Mutating a nanobody against a Bacteroidales nucleotidyltransferase domain protein

The target is a nucleotidyltransferase domain-containing protein from a Bacteroidales bacterium.

Target sequence: MNIAIQNLASDLKSRFPEICFAFLFGSSQDGEVREGADIDLAVWLEDPSKRAELIPRIIGVVEAVVPRISCDLTLLNDAGEQLAFEALTGRELFIRDEAMDHYAAWYSLTCREYEDTIAWMKKQLLYRGYEVQWDH

Starting nanobody, numbered sequentially along the chain: QVQLQESGGGLVQPGGSLRLSCAASGFTIRDALMRWYRQAPGEEREFVAFIFFGSDRTNYADSVKGRFTISRDNGKNTLYLQMNSLKPEDTAVYFCVALRRDGSYSWGQGTQVTVSS

The two are predicted to dock like this:
Amino acid sequence: MNIAIQNLASDLKSRFPEICFAFLFGSSQDGEVREGADIDLAVWLEDPSKRAELIPRIIGVVEAVVPRISCDLTLLNDAGEQLAFEALTGRELFIRDEAMDHYAAWYSLTCREYEDTIAWMKKQLLYRGYEVQWDH
Amino acid sequence: QVQLQESGGGLVQPGGSLRLSCAASGFTIRDALMRWYRQAPGEEREFVAFIFFGSDRTNYADSVKGRFTISRDNGKNTLYLQMNSLKPEDTAVYFCVALRRDGSYSWGQGTQVTVSS
């Protein structure tokens, strides 16, 4: 099925002022999702201490907008660098203007951590004779 | 010192094409996440496209996917937005944005695109 990414982005942005920025990643980022598959949503919360209340509400809105799928929500506030980098290079839903400094700091940290990991992985793969190209 | 200078905007008929350019100085665009945004009068800024450093991964807003193409020429340190099949709703000021790896970011001054029906 094909999801209306613009509608999803608009609904999330209007309903959840607590979300500073949000991305789709993985196979769902192009809006083409098999029925019964997961949609991978990543969000940064202004106050992550409210996650217990907010996570179920966010999932509920996504599953109402895109019926017959399940939402796999990643909280970027504490995600590991590989998931964070996948979200960073994924489909941008929105970045609030007032959150741009937070986004830029998260972007900077994520890129540095991922580059360290990629450098290590490239070394291991080249040791085994593989030729590898990676995002930085 | 860091500067982004957009150009290539103008008046075009529906169905027409434009190519926007964003010339960068003070940093190397190969090392930055380069983005296009647009803003119509009375509206919030809208994401249009980005091109990621290194791998040239690209991403587009649904409203422009299949019609617009983001690209860059690292030799000229210039970002491009090829806009085809233009519609009146594409009318906006288009901004180039550079997000550098150190977390600093810069906006261009914008270039007006007007699609007149």

All structures and binding effects described here are predicted by computation, and none has been measured.

What happens when binder position 58, in CDR2, changes from T to I?

Prediction: The variant is a better predicted binder and becomes the reference, the design on which further mutations are made. Neither side chain keeps steady contact with the target. Nearby, binder F52 gains contact with target Y107, and binder N59 trades its contact with target R91 for a hydrogen bond to the backbone of target T89. The benefit therefore seems indirect.

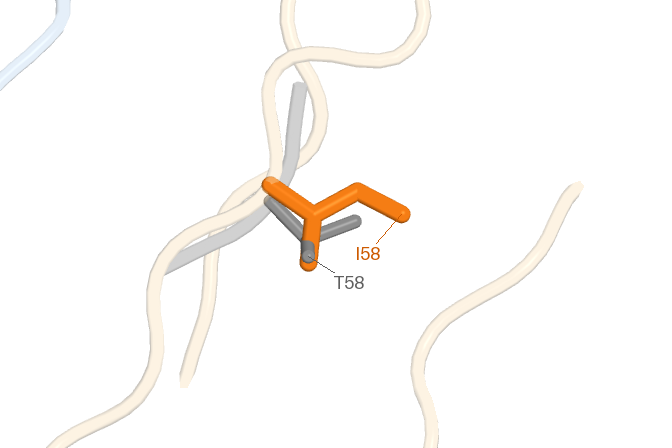
T to I at binder position 58, with the old side chain in gray and the new in orange; target residues, otherwise blue, are too distant to be drawn. These views use one predicted model apiece and draw its polar contacts as dashes; the discussion ignores those that don't recur across predictions.

What comes of combining F to Y at position 52, F to P at 53 and L to F at 99?

Prediction: This is a better predicted binder, and all three mutations enter the reference. In CDR3, F99 keeps leucine's contacts with target Y103, A104 and Y107 and also reaches M100, though a backbone hydrogen bond to Y107 disappears. In CDR2, Y52 stays against target F85, L88 and T89 but leaves Y107, while P53 gives up target C111 and only grazes Y107.

Elsewhere, binder R101 gains contact with target R112 and binder W107 with target M100, while binder Y60 loses its backbone hydrogen bond to target R91. Fuller coverage of the target helix around M100 may outweigh the losses, but this step cannot assign credit to one mutation.

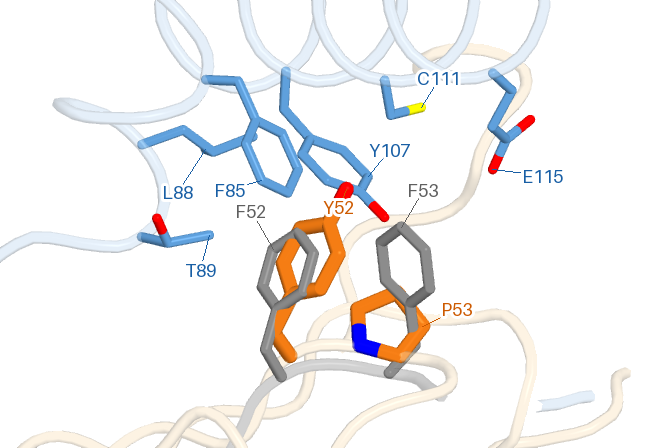
F to Y at position 52 and F to P at 53, with target F85, L88, T89, Y107 and C111.

How does the design fare with R to L at position 57, F to L at 99 and Y to T at 105?

Prediction: It is a far poorer predicted binder, so the reference stays. In the reference, binder R57 hydrogen-bonds to target T89, while binder F99 and Y105 both cover target M100 and A104. The variant cannot be placed reliably on the target, so its contacts are unknown. Removing both CDR3 rings is a plausible cause.

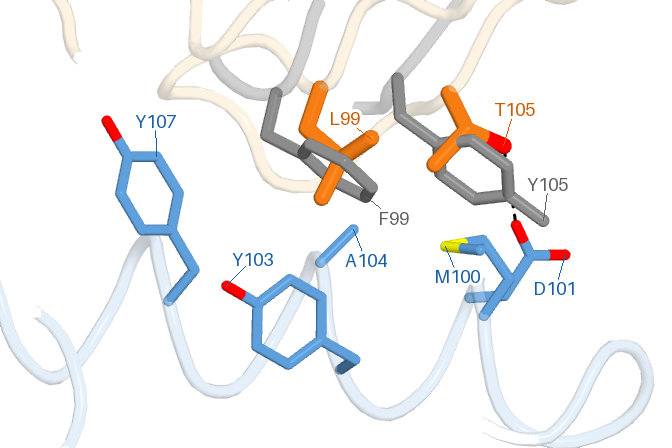
F to L at position 99 and Y to T at 105, with target M100, D101, Y103, A104 and Y107.

What about P to L at position 53 together with F to Y at 99?

Prediction: The pair gives a far poorer predicted binder and is dropped. Binder L53 brushes target E115 instead of Y107, Y99 meets the same target residues as F99, and binder N59 gains a hydrogen bond to target Q29. These contacts do not explain the decline. Burying tyrosine's hydroxyl could be costly, but the change at 53 may also matter.

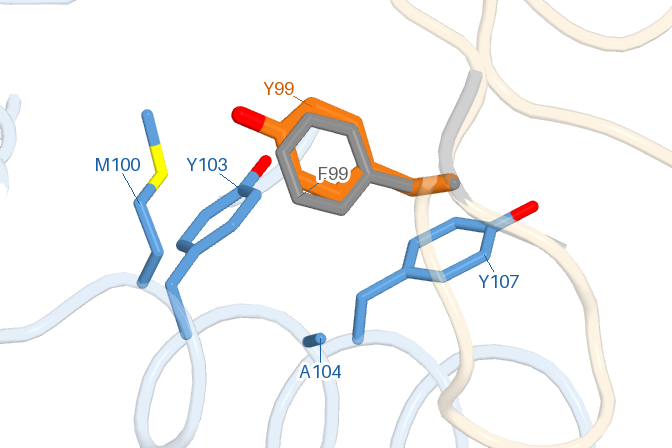
F to Y at position 99, with target M100, Y103, A104 and Y107.

What follows from L to V at position 33 and F to Y at 50?

Prediction: A far poorer predicted binder results, and neither mutation is kept. In CDR1, the shorter V33 retains target Y107 but no longer reaches Y103. In CDR2, Y50 exchanges packing against target T89 for a hydrogen bond to the backbone of target G90. Binder R101 also loses target R112. A new hydrogen bond may not repay lost packing, since its partners must first shed water.

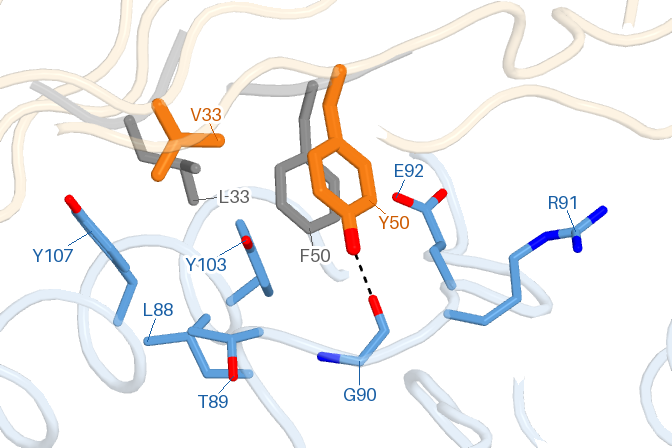
L to V at position 33 and F to Y at 50, with target T89, G90, Y103 and Y107.

What does Y to R at position 105 do alone?

Prediction: It makes a far poorer predicted binder and is discarded. Binder Y105 lies against target M100, D101 and A104 and hydrogen-bonds to D101. Arginine might look like a natural partner for that aspartate, yet no dependable bound arrangement emerges. The site seems to value tyrosine's broad, uncharged ring above a complementary charge.

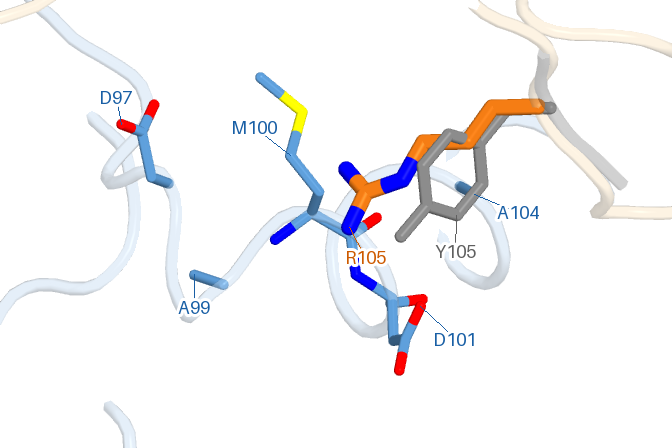
Y to R at position 105, overlaid on the reference pose, with target D97, M100, D101 and A104.

And what does F to L at position 99 do alone?

Prediction: The variant is a far poorer predicted binder, so F99 remains. Leucine still touches target Y103, A104 and Y107 but misses M100, and the salt bridge from binder R45 to target D97 is lost. This step isolates position 99 and suggests that the ring's reach matters beyond simple hydrophobicity.

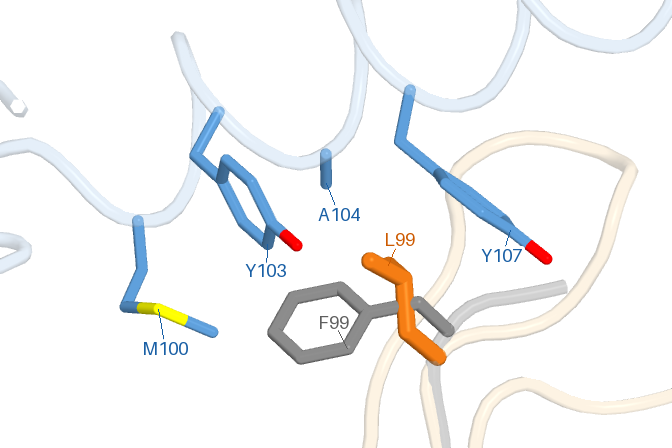
F to L at position 99, with target M100, Y103, A104 and Y107.

How do L to P at position 33 and G to V at 54 affect the design?

Prediction: They yield a far poorer predicted binder, leaving the reference unchanged. Binder P33 keeps target Y107 and loses Y103, as valine did. Binder V54 skims target D135 and H136, as glycine did, and now E115. Binder F47 gains contact with target R91, and binder R101 a backbone hydrogen bond to target R112. Lost packing or backbone strain from adding proline and removing glycine may outweigh these gains.

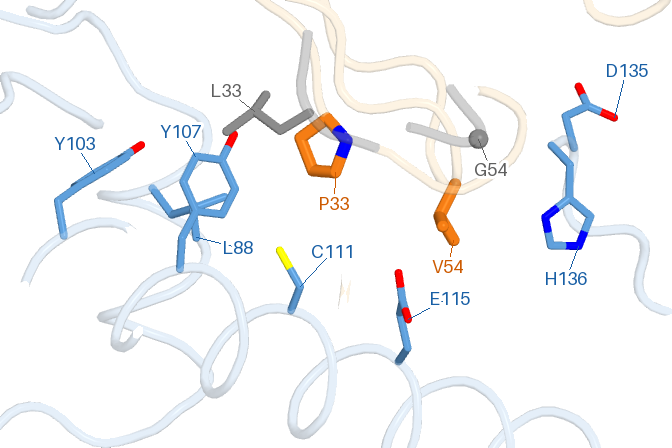
L to P at position 33 and G to V at 54, with target Y103, Y107, E115, D135 and H136.

What if R to D at position 30 accompanies F to L at 99?

Prediction: This is a far poorer predicted binder and is set aside. Binder position 30 has no lasting target contact with either charge. L99 again misses target M100, as does binder W107 now, and binder R45 loses its salt bridge to target D97. Leucine alone already causes a large decline, so little can be inferred about the aspartate.

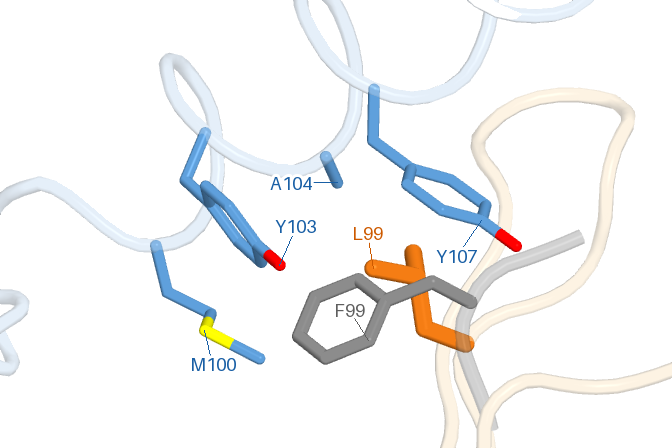
F to L at position 99, beside target M100, Y103, A104 and Y107.

Where do R to K at position 30, Y to T at 52 and D to T at 102 lead?

Prediction: They lead to a far poorer predicted binder, and the reference holds. Binder position 30 still lacks a steady partner, and 102 only grazes target S108 either way. Binder T52 keeps target T89 but loses F85 and L88. Binder F50 gains target G90, while binder R101 loses target R112. Uncovering the hydrophobic patch beside position 52 is a likely cause, though it is not isolated.

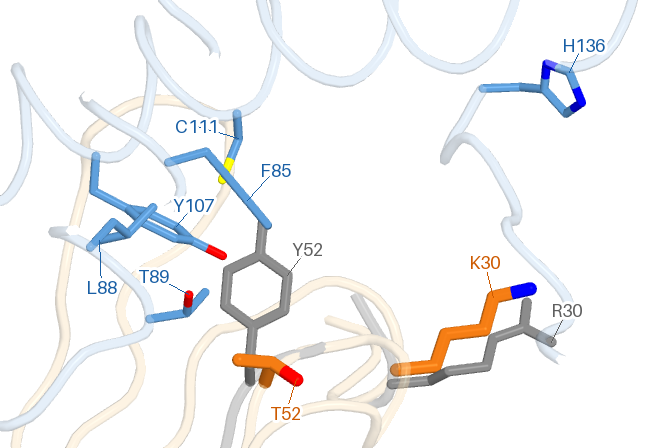
Y to T at position 52 and R to K at 30, with target F85, L88, T89 and Y107.

What is the effect of G to Y at position 103, in CDR3?

Prediction: The result is a far poorer predicted binder, so glycine stays. The tyrosine preserves the backbone hydrogen bond to target S108 and adds packing against target A105 and S108. Binder R100 gains a backbone hydrogen bond to S108 too, while binder R101 loses target R112. The contacts hardly explain so large a decline; perhaps the loop needs a shape that glycine adopts more easily.

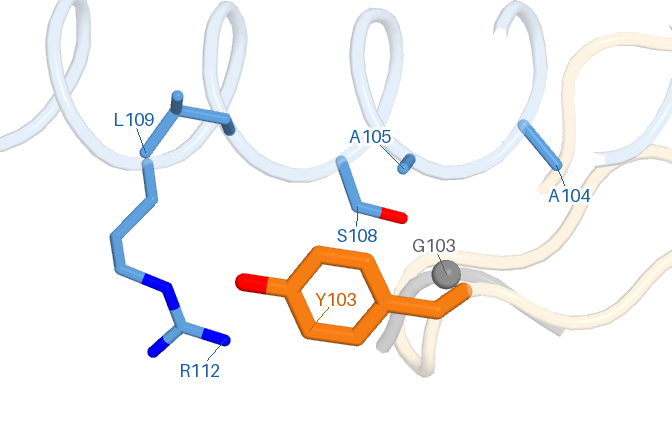
G to Y at binder position 103, with target A104, A105, S108, L109 and R112.

How does the design respond to Y to L at position 52 with I to T at 58?

Prediction: It becomes a far poorer predicted binder, and both mutations are dropped. Although hydrophobic, binder L52 loses target F85 and L88 and retains only T89, just as threonine did. Position 58 still makes no steady contact. A ring at 52 seems useful, but this step also undoes the favorable isoleucine, so both changes may contribute.

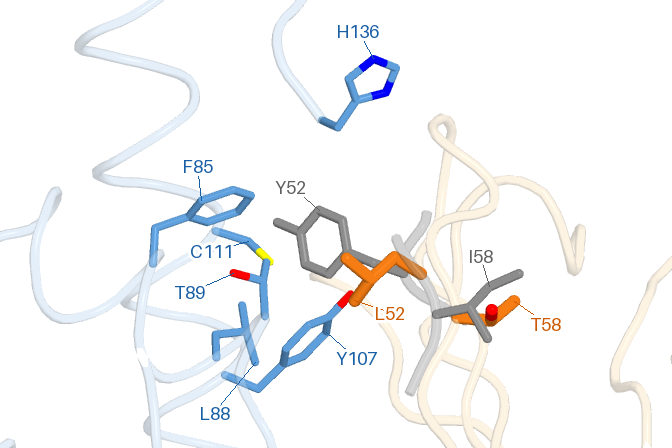
Y to L at position 52 and I to T at 58, with target F85, L88, T89 and Y107.

What happens with R to Y at position 30, L to F at 33 and Y to K at 105?

Prediction: The combination is a far poorer predicted binder and is not adopted. Its placement is too uncertain to show what replaces the contacts of binder L33 with target Y103 and Y107, or whether position 30 finds a partner. Lysine at 105 echoes the earlier arginine, putting a charge where a ring covered target M100 and A104, and that alone could be enough.

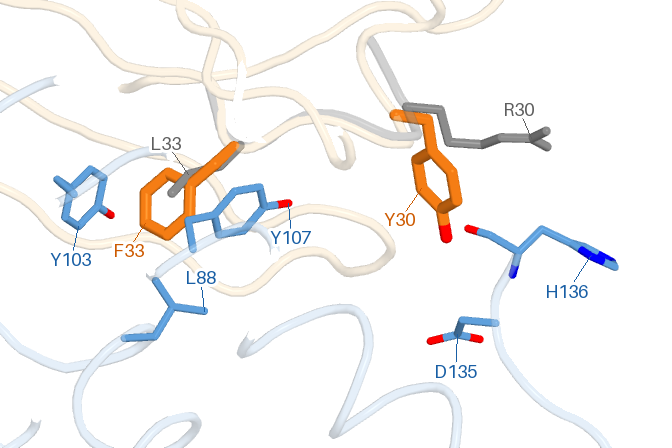
L to F at position 33 and R to Y at 30, overlaid on the reference pose, with target L88, Y103, Y107, D135 and H136.

What comes of R to K at position 35 and N to Q at 59?

Prediction: This variant is a better predicted binder and becomes the reference. In CDR1, K35 preserves the salt bridge with target E92 and the hydrogen bond to target Y103, and now also rests against that tyrosine. In CDR2, the longer Q59 keeps the hydrogen bond to the backbone of target T89, replaces the one to G90 with packing, and hydrogen-bonds to target Q29. Binder W107 loses target M100. Keeping the chemistry while adjusting shape seems to improve the fit, though either mutation could be responsible.

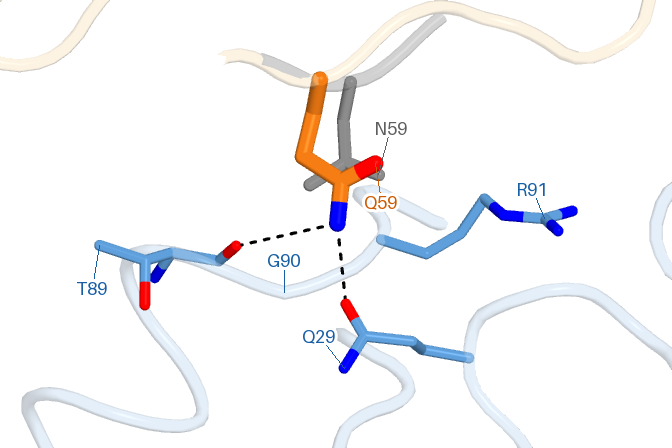
N to Q at position 59, with target Q29, T89, G90 and R91.

What about A to L at position 32 with G to R at 103?

Prediction: The pair makes a poorer predicted binder and is not kept. Binder position 32 has only glancing contact with target Y107 either way. Binder R103 lies against target A105 and S108 but loses glycine's backbone hydrogen bond to S108, while binder Y52 and R101 both gain target C111. Tyrosine at 103 kept that bond and still fared badly, so loop shape is the more consistent explanation.

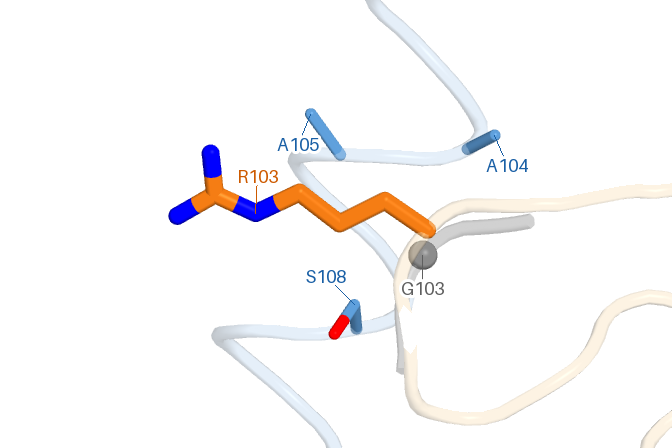
G to R at binder position 103, with target A104, A105 and S108.

How do R to M at position 57, G to V at 103 and Y to I at 105 work together?

Prediction: They produce a poorer predicted binder, and the reference stands. Binder M57 touches target T89, binder V103 touches target A104 and A105, and binder I105 touches target M100 and A104. However, the hydrogen bonds these positions made to target T89, S108 and D101 are gone. Added contacts from binder L33 to target Y103, and from binder Y52 to target L88 and C111, apparently do not compensate.

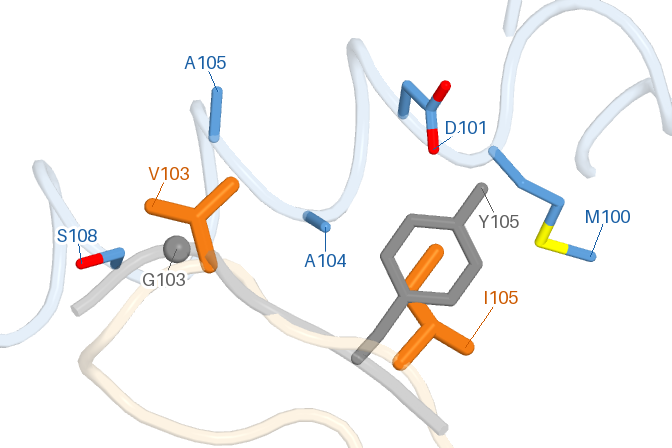
Y to I at position 105 and G to V at 103, with target M100, D101, A104, A105 and S108.

The best design overall carries R to K at position 35, F to Y at 52, F to P at 53, T to I at 58, N to Q at 59 and L to F at 99. It is a far better predicted binder than the starting nanobody, with a confidently modelled interface.

Final sequence: QVQLQESGGGLVQPGGSLRLSCAASGFTIRDALMKWYRQAPGEEREFVAFIYPGSDRIQYADSVKGRFTISRDNGKNTLYLQMNSLKPEDTAVYFCVAFRRDGSYSWGQGTQVTVSS

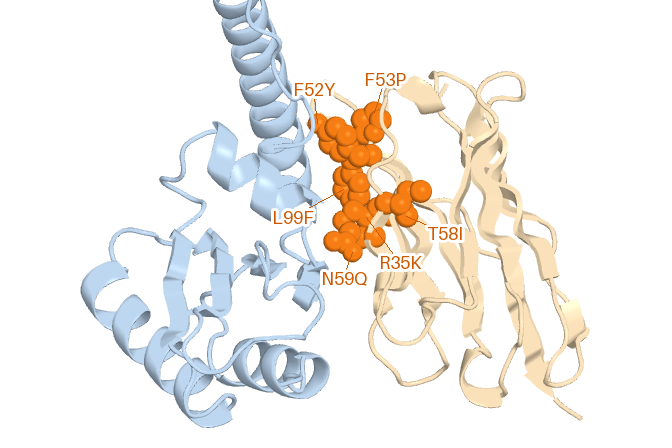
The whole final complex, with the target in pale blue, the binder in pale orange and the side chains that differ from the start as orange spheres.

Against this target, the predictions favor aromatic side chains over the helix that runs through target M100, Y103, A104 and Y107. The clearest evidence is for binder F99 and Y105, together with glycine at binder position 103. Combined mutations also point, less directly, to binder L33 beside target Y107, F50 against target T89, and Y52 reaching target F85.

Around that packing, the favored design keeps polar partners: binder K35 and Y37 for target E92, R57 and Q59 for target T89, and R101 for target S108 and E115. Framework residues E44, R45 and D62 form modelled salt bridges with target K13, D97 and R91, though no step varies them. Isoleucine is preferred to threonine at binder position 58 despite making no steady contact.

The predictions argue against leucine at binder position 99, a positive charge at 105 and a bulky residue at 103. More tentatively, they disfavor shrinking 33 or 52 and trading the interface's hydrogen bonds for hydrophobic contact alone.